Reading a Minibinder Interface on an SseB Domain

Our target is an SseB protein N-terminal domain-containing protein from Streptosporangium saharense, and the sequence we use may be just one domain of it.

Target sequence: MTSALFVPVRRGRIANSLRLFTTPGGERIVAAFTSSARLRFVLGVGHPWVRLAYPALRALIRELEVDRVVVDPVAMPIRRHHGRSVA

Starting design, an 89-residue minibinder: MRRREQVNIPKVLLRYMTREVKRARSREEKVAVVAAYLAGYSPAEMADFLIRGLRGNGLDDLAEAVRQQARGGKGELSPEEVADILASL

This is the structural model for those sequences.
């Protein structure tokens, strides 16, 4: 319960950063998962993540202009046919 | 060109934690801040976080000193050690 959330990241030049998702309407969201299994189910095996306690996630969100946080999403509807399908 | 919400995670977290640690009135409260921010981290993960955060903030000499301190023996820091270092920044 007091465990950190599993938060998707993406690789950056210097350090990993939170992976943000953008809805078709332009809303920026952060996804967070209560288990790595839920993250892997939604985003795929091998998708990178970081463990962040709630206060840490909250601090990062203040820097990121995130409209909302979604915990344990069932799917990522903001990726339709191929947003960034090639790495 | 617009930046799209990228942050260096340990760099940013270190700044927030340092601010909160310095605002806390007692060492016990400072340690509680660290424990809350790094909940679920092992002592090795705490050391890695602090070193990466210091480097991300351009404090490479301090990051190296901390790495040597954590090397006393196992690349590990306790929440108390993290709090003391942050309070000194």
């Amino acid at each position: 319960m007091t465990s950190a959330l599993f938060v998707p990241v993406r690789r950056g030049r210097i350090a990993n950063s939170l992976r943000l998702f953008t809805t078709p309407g332009g809303e920026r969201i952060v996804a967070a998962f209560t288990s790595s299994a839920r993250l892997r189910f939604v985003l795929g095996v091998g998708h990178p993540w970081v463990r962040l306690a709630y206060p840490a996630l909250r601090a990062l969100i203040r820097e990121l202009e995130v409209d909302r946080v979604v915990v344990d999403p069932v799917a990522m509807p903001i990726r339709r046919h191929h947003g960034r399908s090639v790495a | 060109m617009r930046r799209r919400e990228q942050v260096n995670i340990p760099k940013v977290l270190l700044r927030y934690m340092t601010r909160e640690v310095k605002r806390a009135r007692s060492r016990e409260e400072k340690v509680a801040v660290v424990a809350a921010y790094l909940a679920g981290y092992s002592p090795a993960e705490m050391a890695d976080f602090l070193i990466r955060g210091l480097r991300g903030n351009g404090l490479d000499d301090l990051a190296e000193a901390v790495r040597q301190q954590a090397r006393g023996g196992k690349g590990e820091l306790s929440p108390e050690e993290v709090a003391d270092i942050l309070a000194s920044l």

The site on the target includes a helical face from Pro55 to Leu64, a loop and strand around Ala15 to Leu18, and the strand residues Arg10, Arg28 and Arg51. Every structure and verdict here reflects how a prediction model sees the interface, and none is a laboratory measurement. We compare each mutant with the baseline, the best design so far. Substitutions always refer to the binder.

Q: Val7 rests against target Leu64, and Leu13 against target Ala56 and Leu60. Is the V7D+L13Q mutant predicted to hold onto the target as well as before?

A: No, far less well, and the baseline stays. The mutant finds no reliable placement. Polar groups are costly to bury against a hydrophobic surface, which is the likely trouble, though either substitution could be responsible.

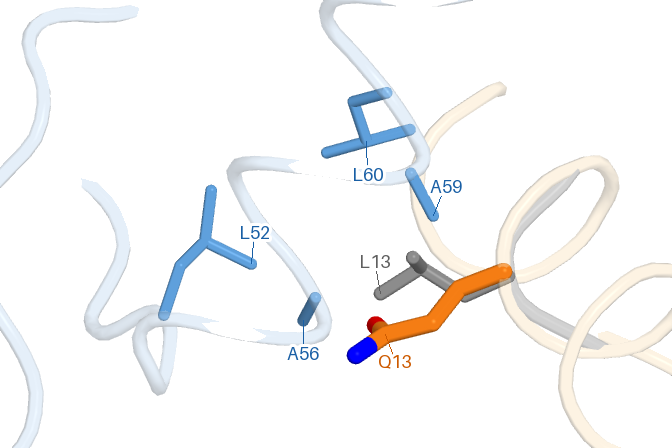
L13Q, laid onto the baseline pose near target Ala56 and Leu60, with the old side chain gray, the new one orange and target residues blue. The close-ups each come from a single predicted structure, whose polar contacts are dashed; some don't hold up in repeat predictions, and the text doesn't count them.

Q: Glu5 forms a salt bridge with target Arg28, while Leu13 lies on target Ala56 and Leu60. Does E5D+L13R hold on more tightly?

A: Seemingly not; its predicted grip loosens greatly, and we discard it. Its position on the target is uncertain. A long, charged arginine probably suits that nonpolar patch poorly, but this pair cannot separate the two effects.

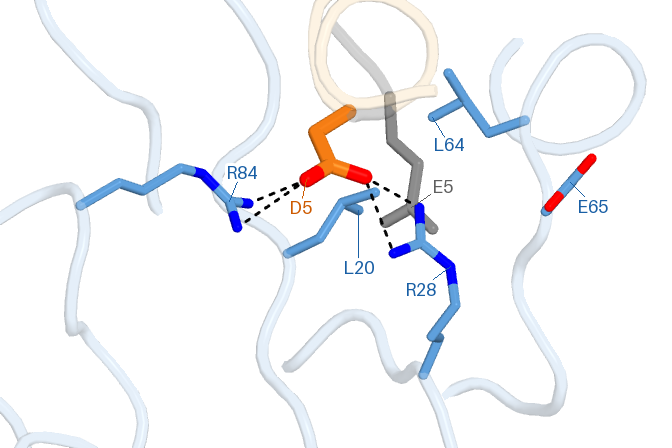
E5D beside target Leu20, Arg28 and Leu64.

Q: Tyr37, in the binder's second helix, covers target Pro55 and Ala56. In what direction, if any, would Y37I move binding?

A: Downward, by prediction, so tyrosine stays. Isoleucine only grazes target Ala56. Binder Leu13 also loses target Leu60, and binder Tyr16 loses its packing and hydrogen bond with target Glu63. The ring's reach seems to help seat the neighboring helix too.

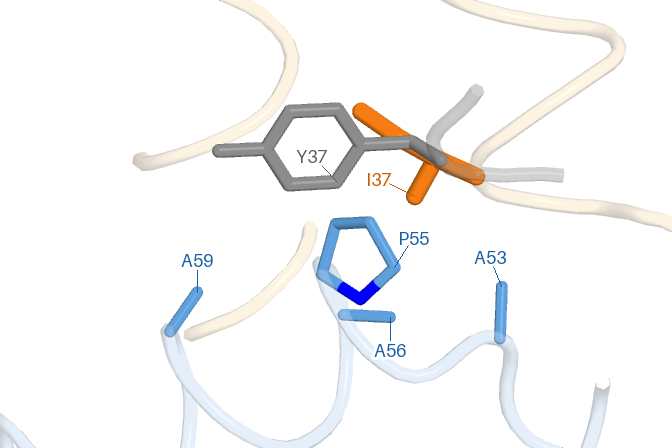
Y37I facing target Pro55 and Ala56.

Q: Glu5 pairs with target Arg28, and Gly72, in the fourth helix, has no lasting target contact. Any binding benefit from E5D+G72R?

A: Yes, a predicted benefit, and this becomes the baseline. Asp5 merely brushes target Leu20, Arg28 and Leu64, and Arg72 finds no steady partner. The contacts do not explain the gain, but the original salt bridge appears dispensable.

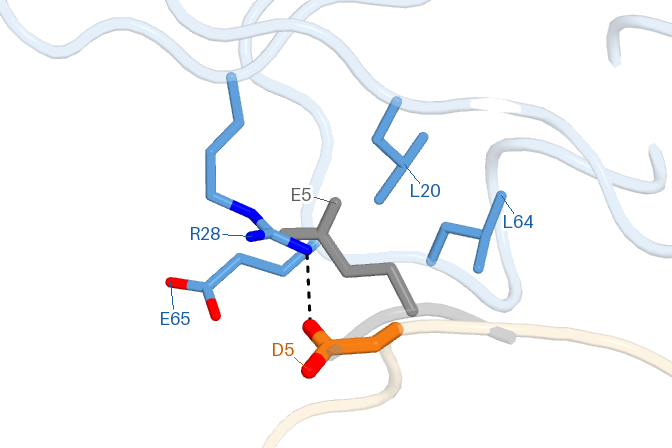
E5D with target Leu20, Arg28, Leu64 and Glu65.

Q: Asp5 lightly touches target Leu20, Arg28 and Leu64, and Glu45, in the third helix, forms a salt bridge with target Arg51. Does D5Y+E45D still hold on as well?

A: No, it is predicted to hold less well, and we drop it. Tyr5 settles on target Leu20, but Asp45 loses the bridge, and binder Gly40 loses its backbone hydrogen bond to target Arg51. Those losses may outweigh the new packing, or the tyrosine may itself fit poorly.

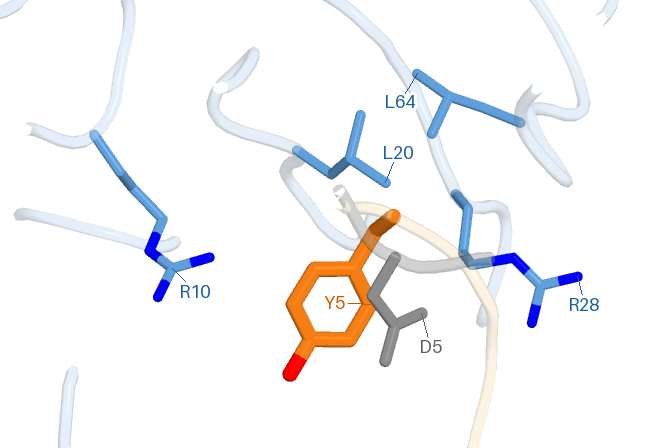
D5Y among target Arg10, Leu20, Arg28 and Leu64.

Q: Ile9, in the first helix, nestles against target Asn16, Ser17 and Leu60, and Tyr37 against target Pro55 and Ala56. Does I9M+Y37Q hold on more tightly?

A: Seemingly not; the modelled grip is much looser, so the baseline stands. The binder shifts, with Met9 also reaching target Ala15 and Leu18, and Gln37 hydrogen bonding to the backbone of target Arg51. Two flexible chains may locate the binder less precisely than a branched residue and a ring.

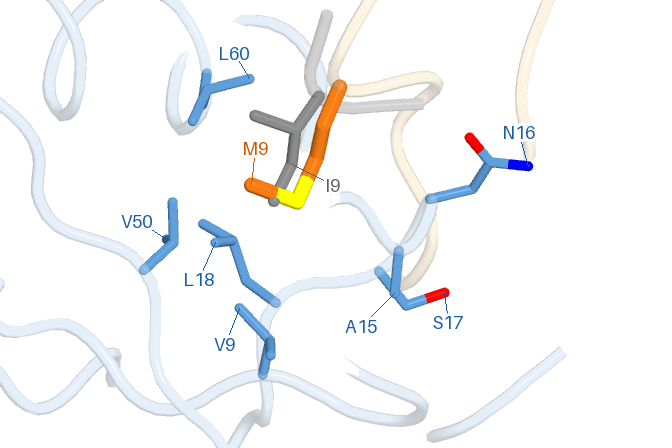
I9M near target Ala15, Asn16, Ser17, Leu18 and Leu60.

Q: In the binder's loops, Gln6 hydrogen bonds to target Arg10, and the Gly40 backbone to target Arg51. Which way, if at all, would Q6H+G40P move binding?

A: Upward in the prediction, and both are carried forward. His6 lies against target Ser17. Pro40 keeps the backbone bond and adds packing on target Ala4, Leu52 and Ala53. Proline plausibly fills space and stiffens its loop, although histidine may share the credit.

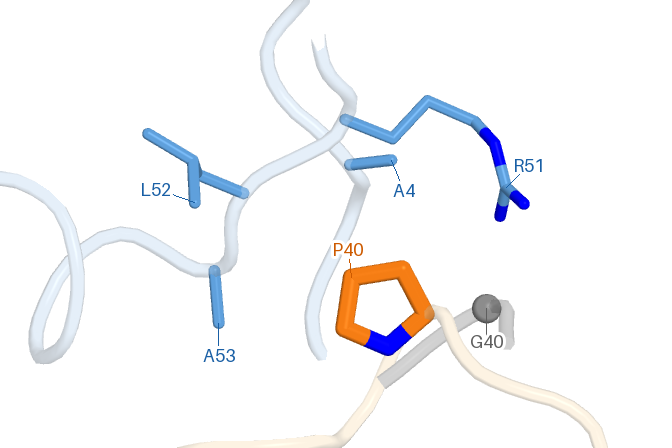
G40P with target Ala4, Arg51, Leu52 and Ala53.

Q: Ala39, ending the second helix, touches target Thr2, while Met46, in the third, has no regular target partner. Any binding benefit from A39H+M46I?

A: Yes, a computed benefit, giving us a new baseline. His39 meets target Ala53, and Ile46 stays out of steady contact. The gain comes even though binder Pro40 loses target Leu52 and binder Glu45 loses its bridge to target Arg51. Either the new contact or altered packing within the binder could account for it.

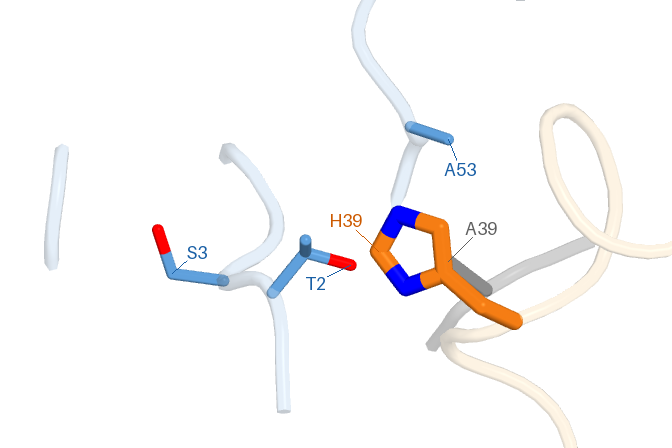
A39H next to target Thr2, Ser3 and Ala53.

Q: Ile9 contacts target Asn16, Ser17 and Leu60, and Val12 sits on target Leu60 and Glu63. Does I9M+V12Y hold on as well as the baseline?

A: No, its expected hold is far weaker, and neither is kept. Met9 again adds target Ala15 and Leu18, but Tyr12 loses target Leu60. Salt bridges from binder Arg3 to target Asp67 and binder Asp5 to target Arg28, present in this baseline, also vanish. Longer side chains may keep the helix from sitting snugly.

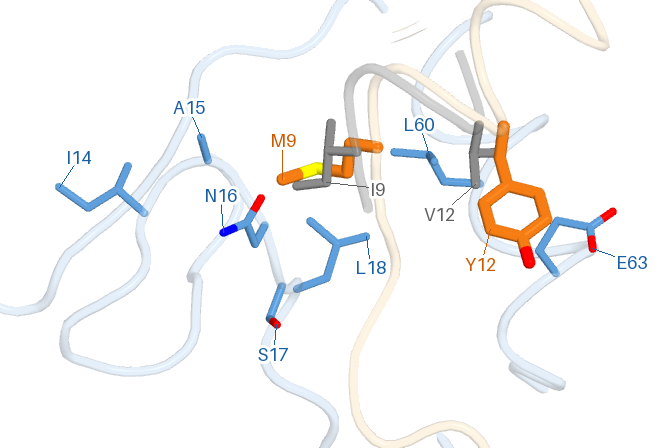
I9M+V12Y against target Asn16, Ser17, Leu60 and Glu63.

Q: Leu13, in the first helix, presses on target Ala56 and Leu60. Does L13R alone hold on more tightly?

A: Seemingly not; the predicted grip loosens drastically, and leucine remains. No dependable binding arrangement emerges. This time the substitution is isolated, so we can infer more firmly that this patch favors a hydrophobic side chain over a bulky, charged one.

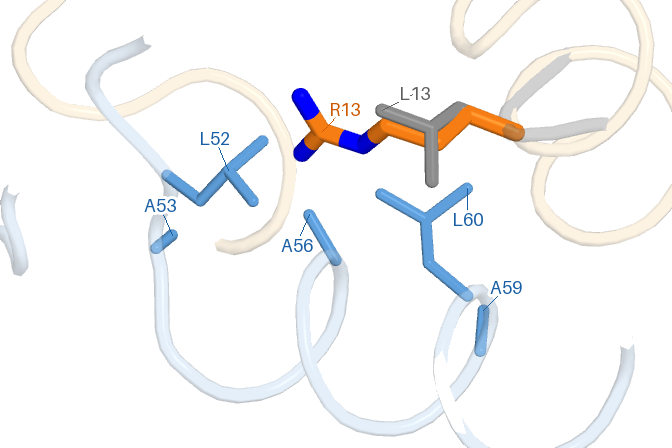
L13R, laid onto the baseline pose, near target Ala56, Ala59 and Leu60.

Q: Lys11 belongs to the same helix but makes no sustained target contact. In what direction, if any, would K11E move binding?

A: Upward, as computed, so it joins the baseline. Glu11 has no steady partner either, leaving the result unexplained by contacts. A negative charge might suit this arginine-rich target at a distance, or might stabilize the start of the binder's helix.

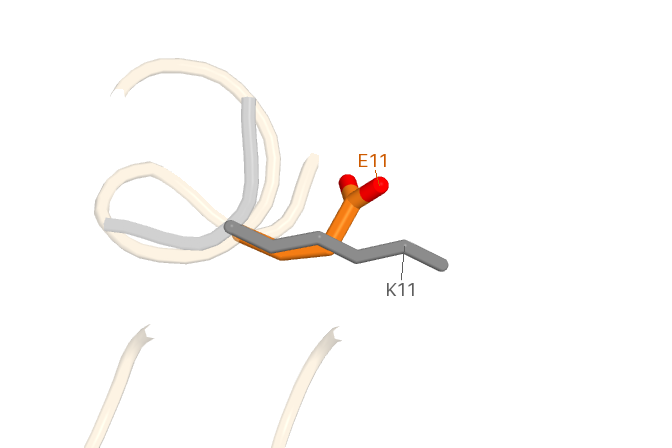
K11E, with no target residue close enough to draw.

Q: Asn8 leans on target Ala15, and Val33, in the second helix, lacks a steady target contact. Any binding benefit from N8T+V33I?

A: No predicted benefit, no harm, and the baseline is unchanged. Thr8 keeps target Ala15, while Ile33 remains unengaged. Gains elsewhere, such as binder Ile9 reaching target Leu18, may offset the contacts that binder Arg3 and Arg4 lose with target Arg28.

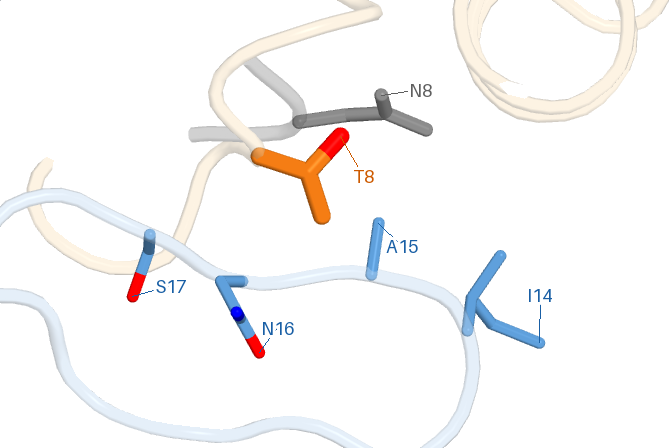
N8T beside target Ile14, Ala15 and Asn16.

Q: His39 now contacts target Thr2 and Ala53 and hydrogen bonds to the backbone of target Ser3. Does H39V still hold on as well?

A: Yes, about as well in the prediction, though we retain histidine. Valine only skims target Ser3 and Ala53, and binder Pro40 loses target Ala53. The histidine's contacts therefore seem to contribute little.

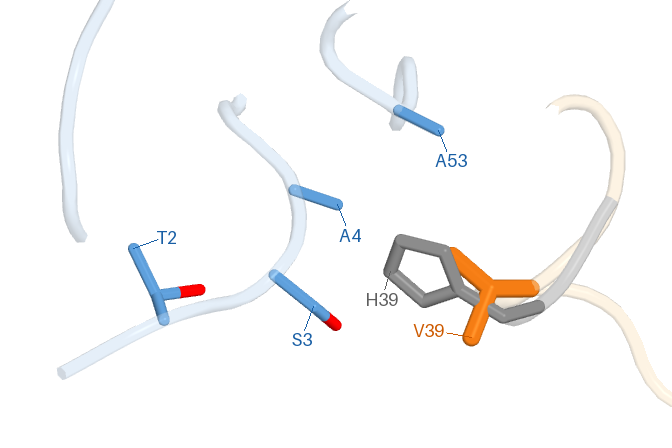
H39V with target Thr2, Ser3, Ala4 and Ala53.

Q: Asp5 has only glancing contacts, including target Leu20 and Arg28. Ile9 fits against target Asn16, Ser17 and Leu60, sharing a backbone hydrogen bond with that asparagine. Does D5S+I9L hold on more tightly?

A: Seemingly not; its computed grip loosens, and we set it aside. Ser5 remains peripheral. Leu9 exchanges target Asn16, hydrogen bond included, for target Leu18, and binder His6 loses its bond to the backbone of target Ala15. Isoleucine's branching close to the backbone may help align the chains, though serine's role is untested.

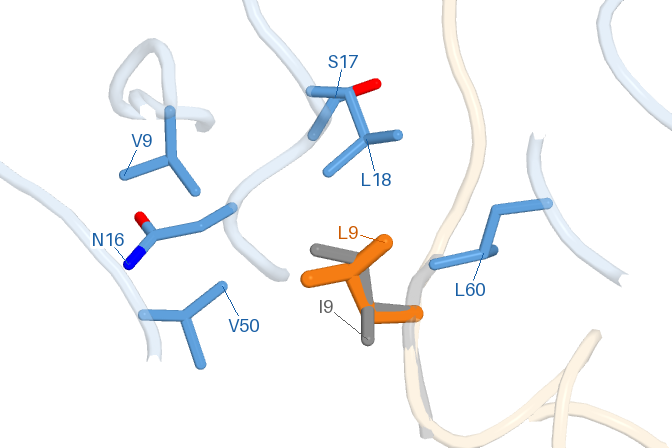
I9L among target Asn16, Ser17, Leu18 and Leu60.

Q: Val7 touches target Leu64 and bonds through its backbone to target Ser17, while Asn8 rests on target Ala15. Which way would V7I+N8S move binding, if at all?

A: Downward, as modelled, so neither goes forward. Ile7 preserves both contacts and adds target Leu60, but Ser8 scarcely reaches target Ala15 and Asn16. Thinner packing at position 8 or crowding at position 7 could be the cost.

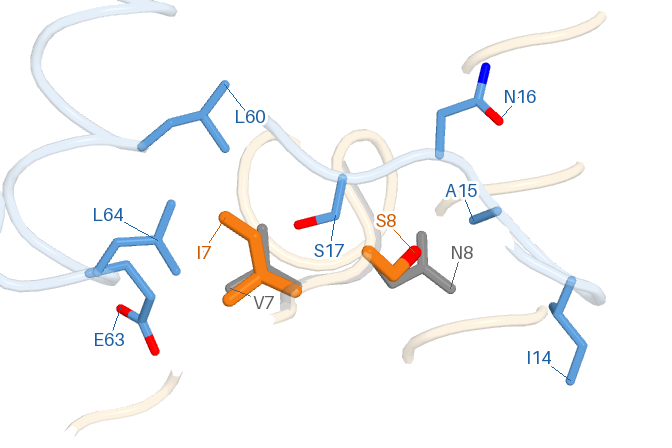
V7I+N8S near target Ala15, Ser17, Leu60 and Leu64.

Q: Arg3 lies along target Glu65 and the like-charged Arg28, forming a salt bridge with target Asp67. Val12 contacts target Leu60 and Glu63. Any binding benefit from R3Y+V12M?

A: None. It is a large predicted liability, and the baseline stays. Tyr3 keeps only target Glu65, and Met12 only target Glu63. Binder Arg4, His6 and Val7 all lose hydrogen bonds to the target. As with V12Y, a larger residue loses target Leu60, suggesting a tight space, but the missing salt bridge may matter too.

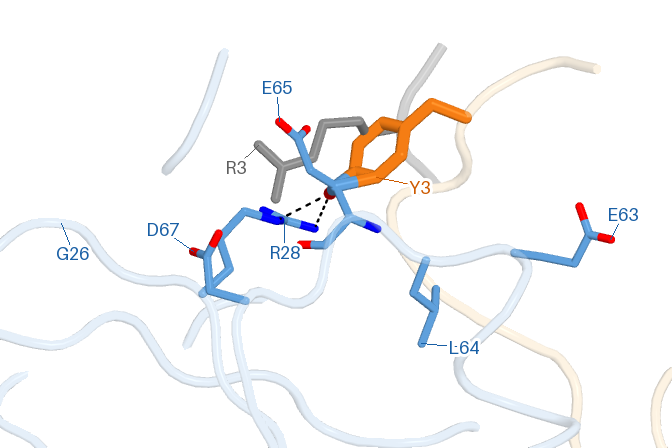
R3Y beside target Arg28, Glu65 and Asp67.

Q: Val7 engages target Ser17 and Leu64, whereas Arg19, in the first helix, has no persistent target contact. Does V7A+R19K hold on more tightly?

A: Seemingly not; the predicted grip is far looser, and we pass it over. The binder repositions, with Ala7 against target Val50 and bonded backbone to backbone with target Trp49. Lys19 stays unengaged. Alanine is probably too small to anchor the loop at target Leu64, although it is not tested alone.

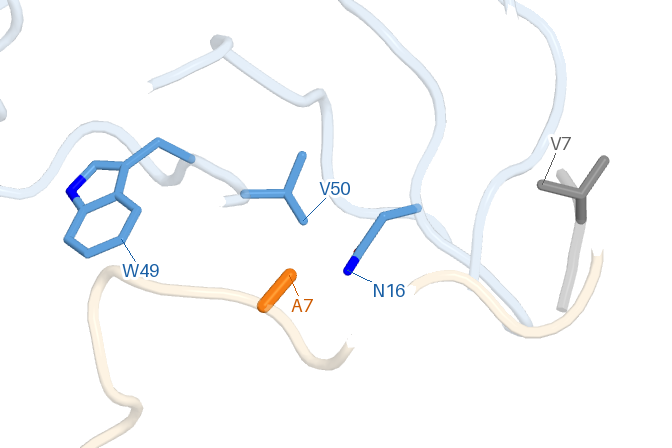
V7A, with the old binder laid onto the new pose, near target Asn16, Trp49 and Val50.

Q: Arg3 meets target Arg28, Glu65 and Asp67, and Val7 meets target Ser17 and Leu64. Does R3Y+V7N still hold on as well?

A: No, its modelled hold is much weaker, and it is not adopted. The binder shifts, leaving Tyr3 without a steady partner and Asn7 just brushing target Trp49 and Arg51. Removing a salt bridge and a hydrophobic anchor together likely frees this loop from its place.

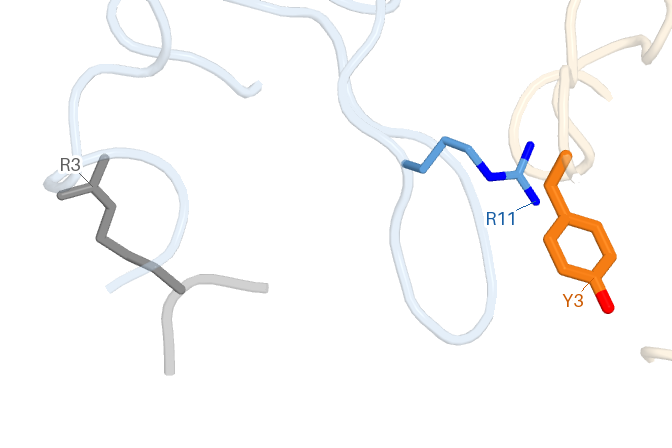
R3Y, with the old binder laid onto the new pose, near target Arg11.

The best design overall carries E5D+Q6H+K11E+A39H+G40P+M46I+G72R. It is predicted to bind far better than the start, with a confidently modelled interface.

Final sequence: MRRRDHVNIPEVLLRYMTREVKRARSREEKVAVVAAYLHPYSPAEIADFLIRGLRGNGLDDLAEAVRQQARRGKGELSPEEVADILASL

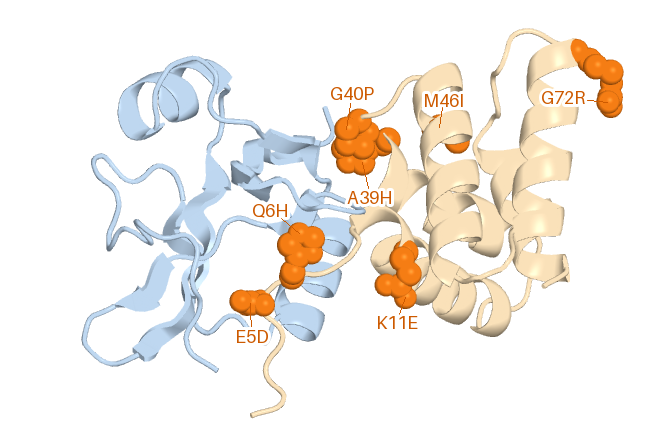
The whole final complex, with the target pale blue, the binder pale orange and side chains that differ from the start as orange spheres.

So what does this target want? The predictions favor closely fitting aliphatic side chains, binder Val7, Ile9, Val12 and Leu13, against target Ala56, Leu60 and Leu64, with backbone hydrogen bonds to target Asn16 and Ser17. They also favor the binder's aromatic Tyr37 over target Pro55 and Ala56. Single substitutions support positions 13 and 37, while the case for the others rests on pairs.

Around that core, the favored binder sets Arg3 by target Asp67, Arg15 and Tyr16 by target Glu63, His6 by target Ser17, and Pro40 and Tyr41 by target Arg51. Glutamate is preferred to lysine at binder position 11, while position 39 accepts valine and position 8 appears to accept threonine. The predictions argue against putting charged or polar groups into the hydrophobic core, and against enlarging, shrinking or reshaping its side chains, even when the replacement touches more of the target.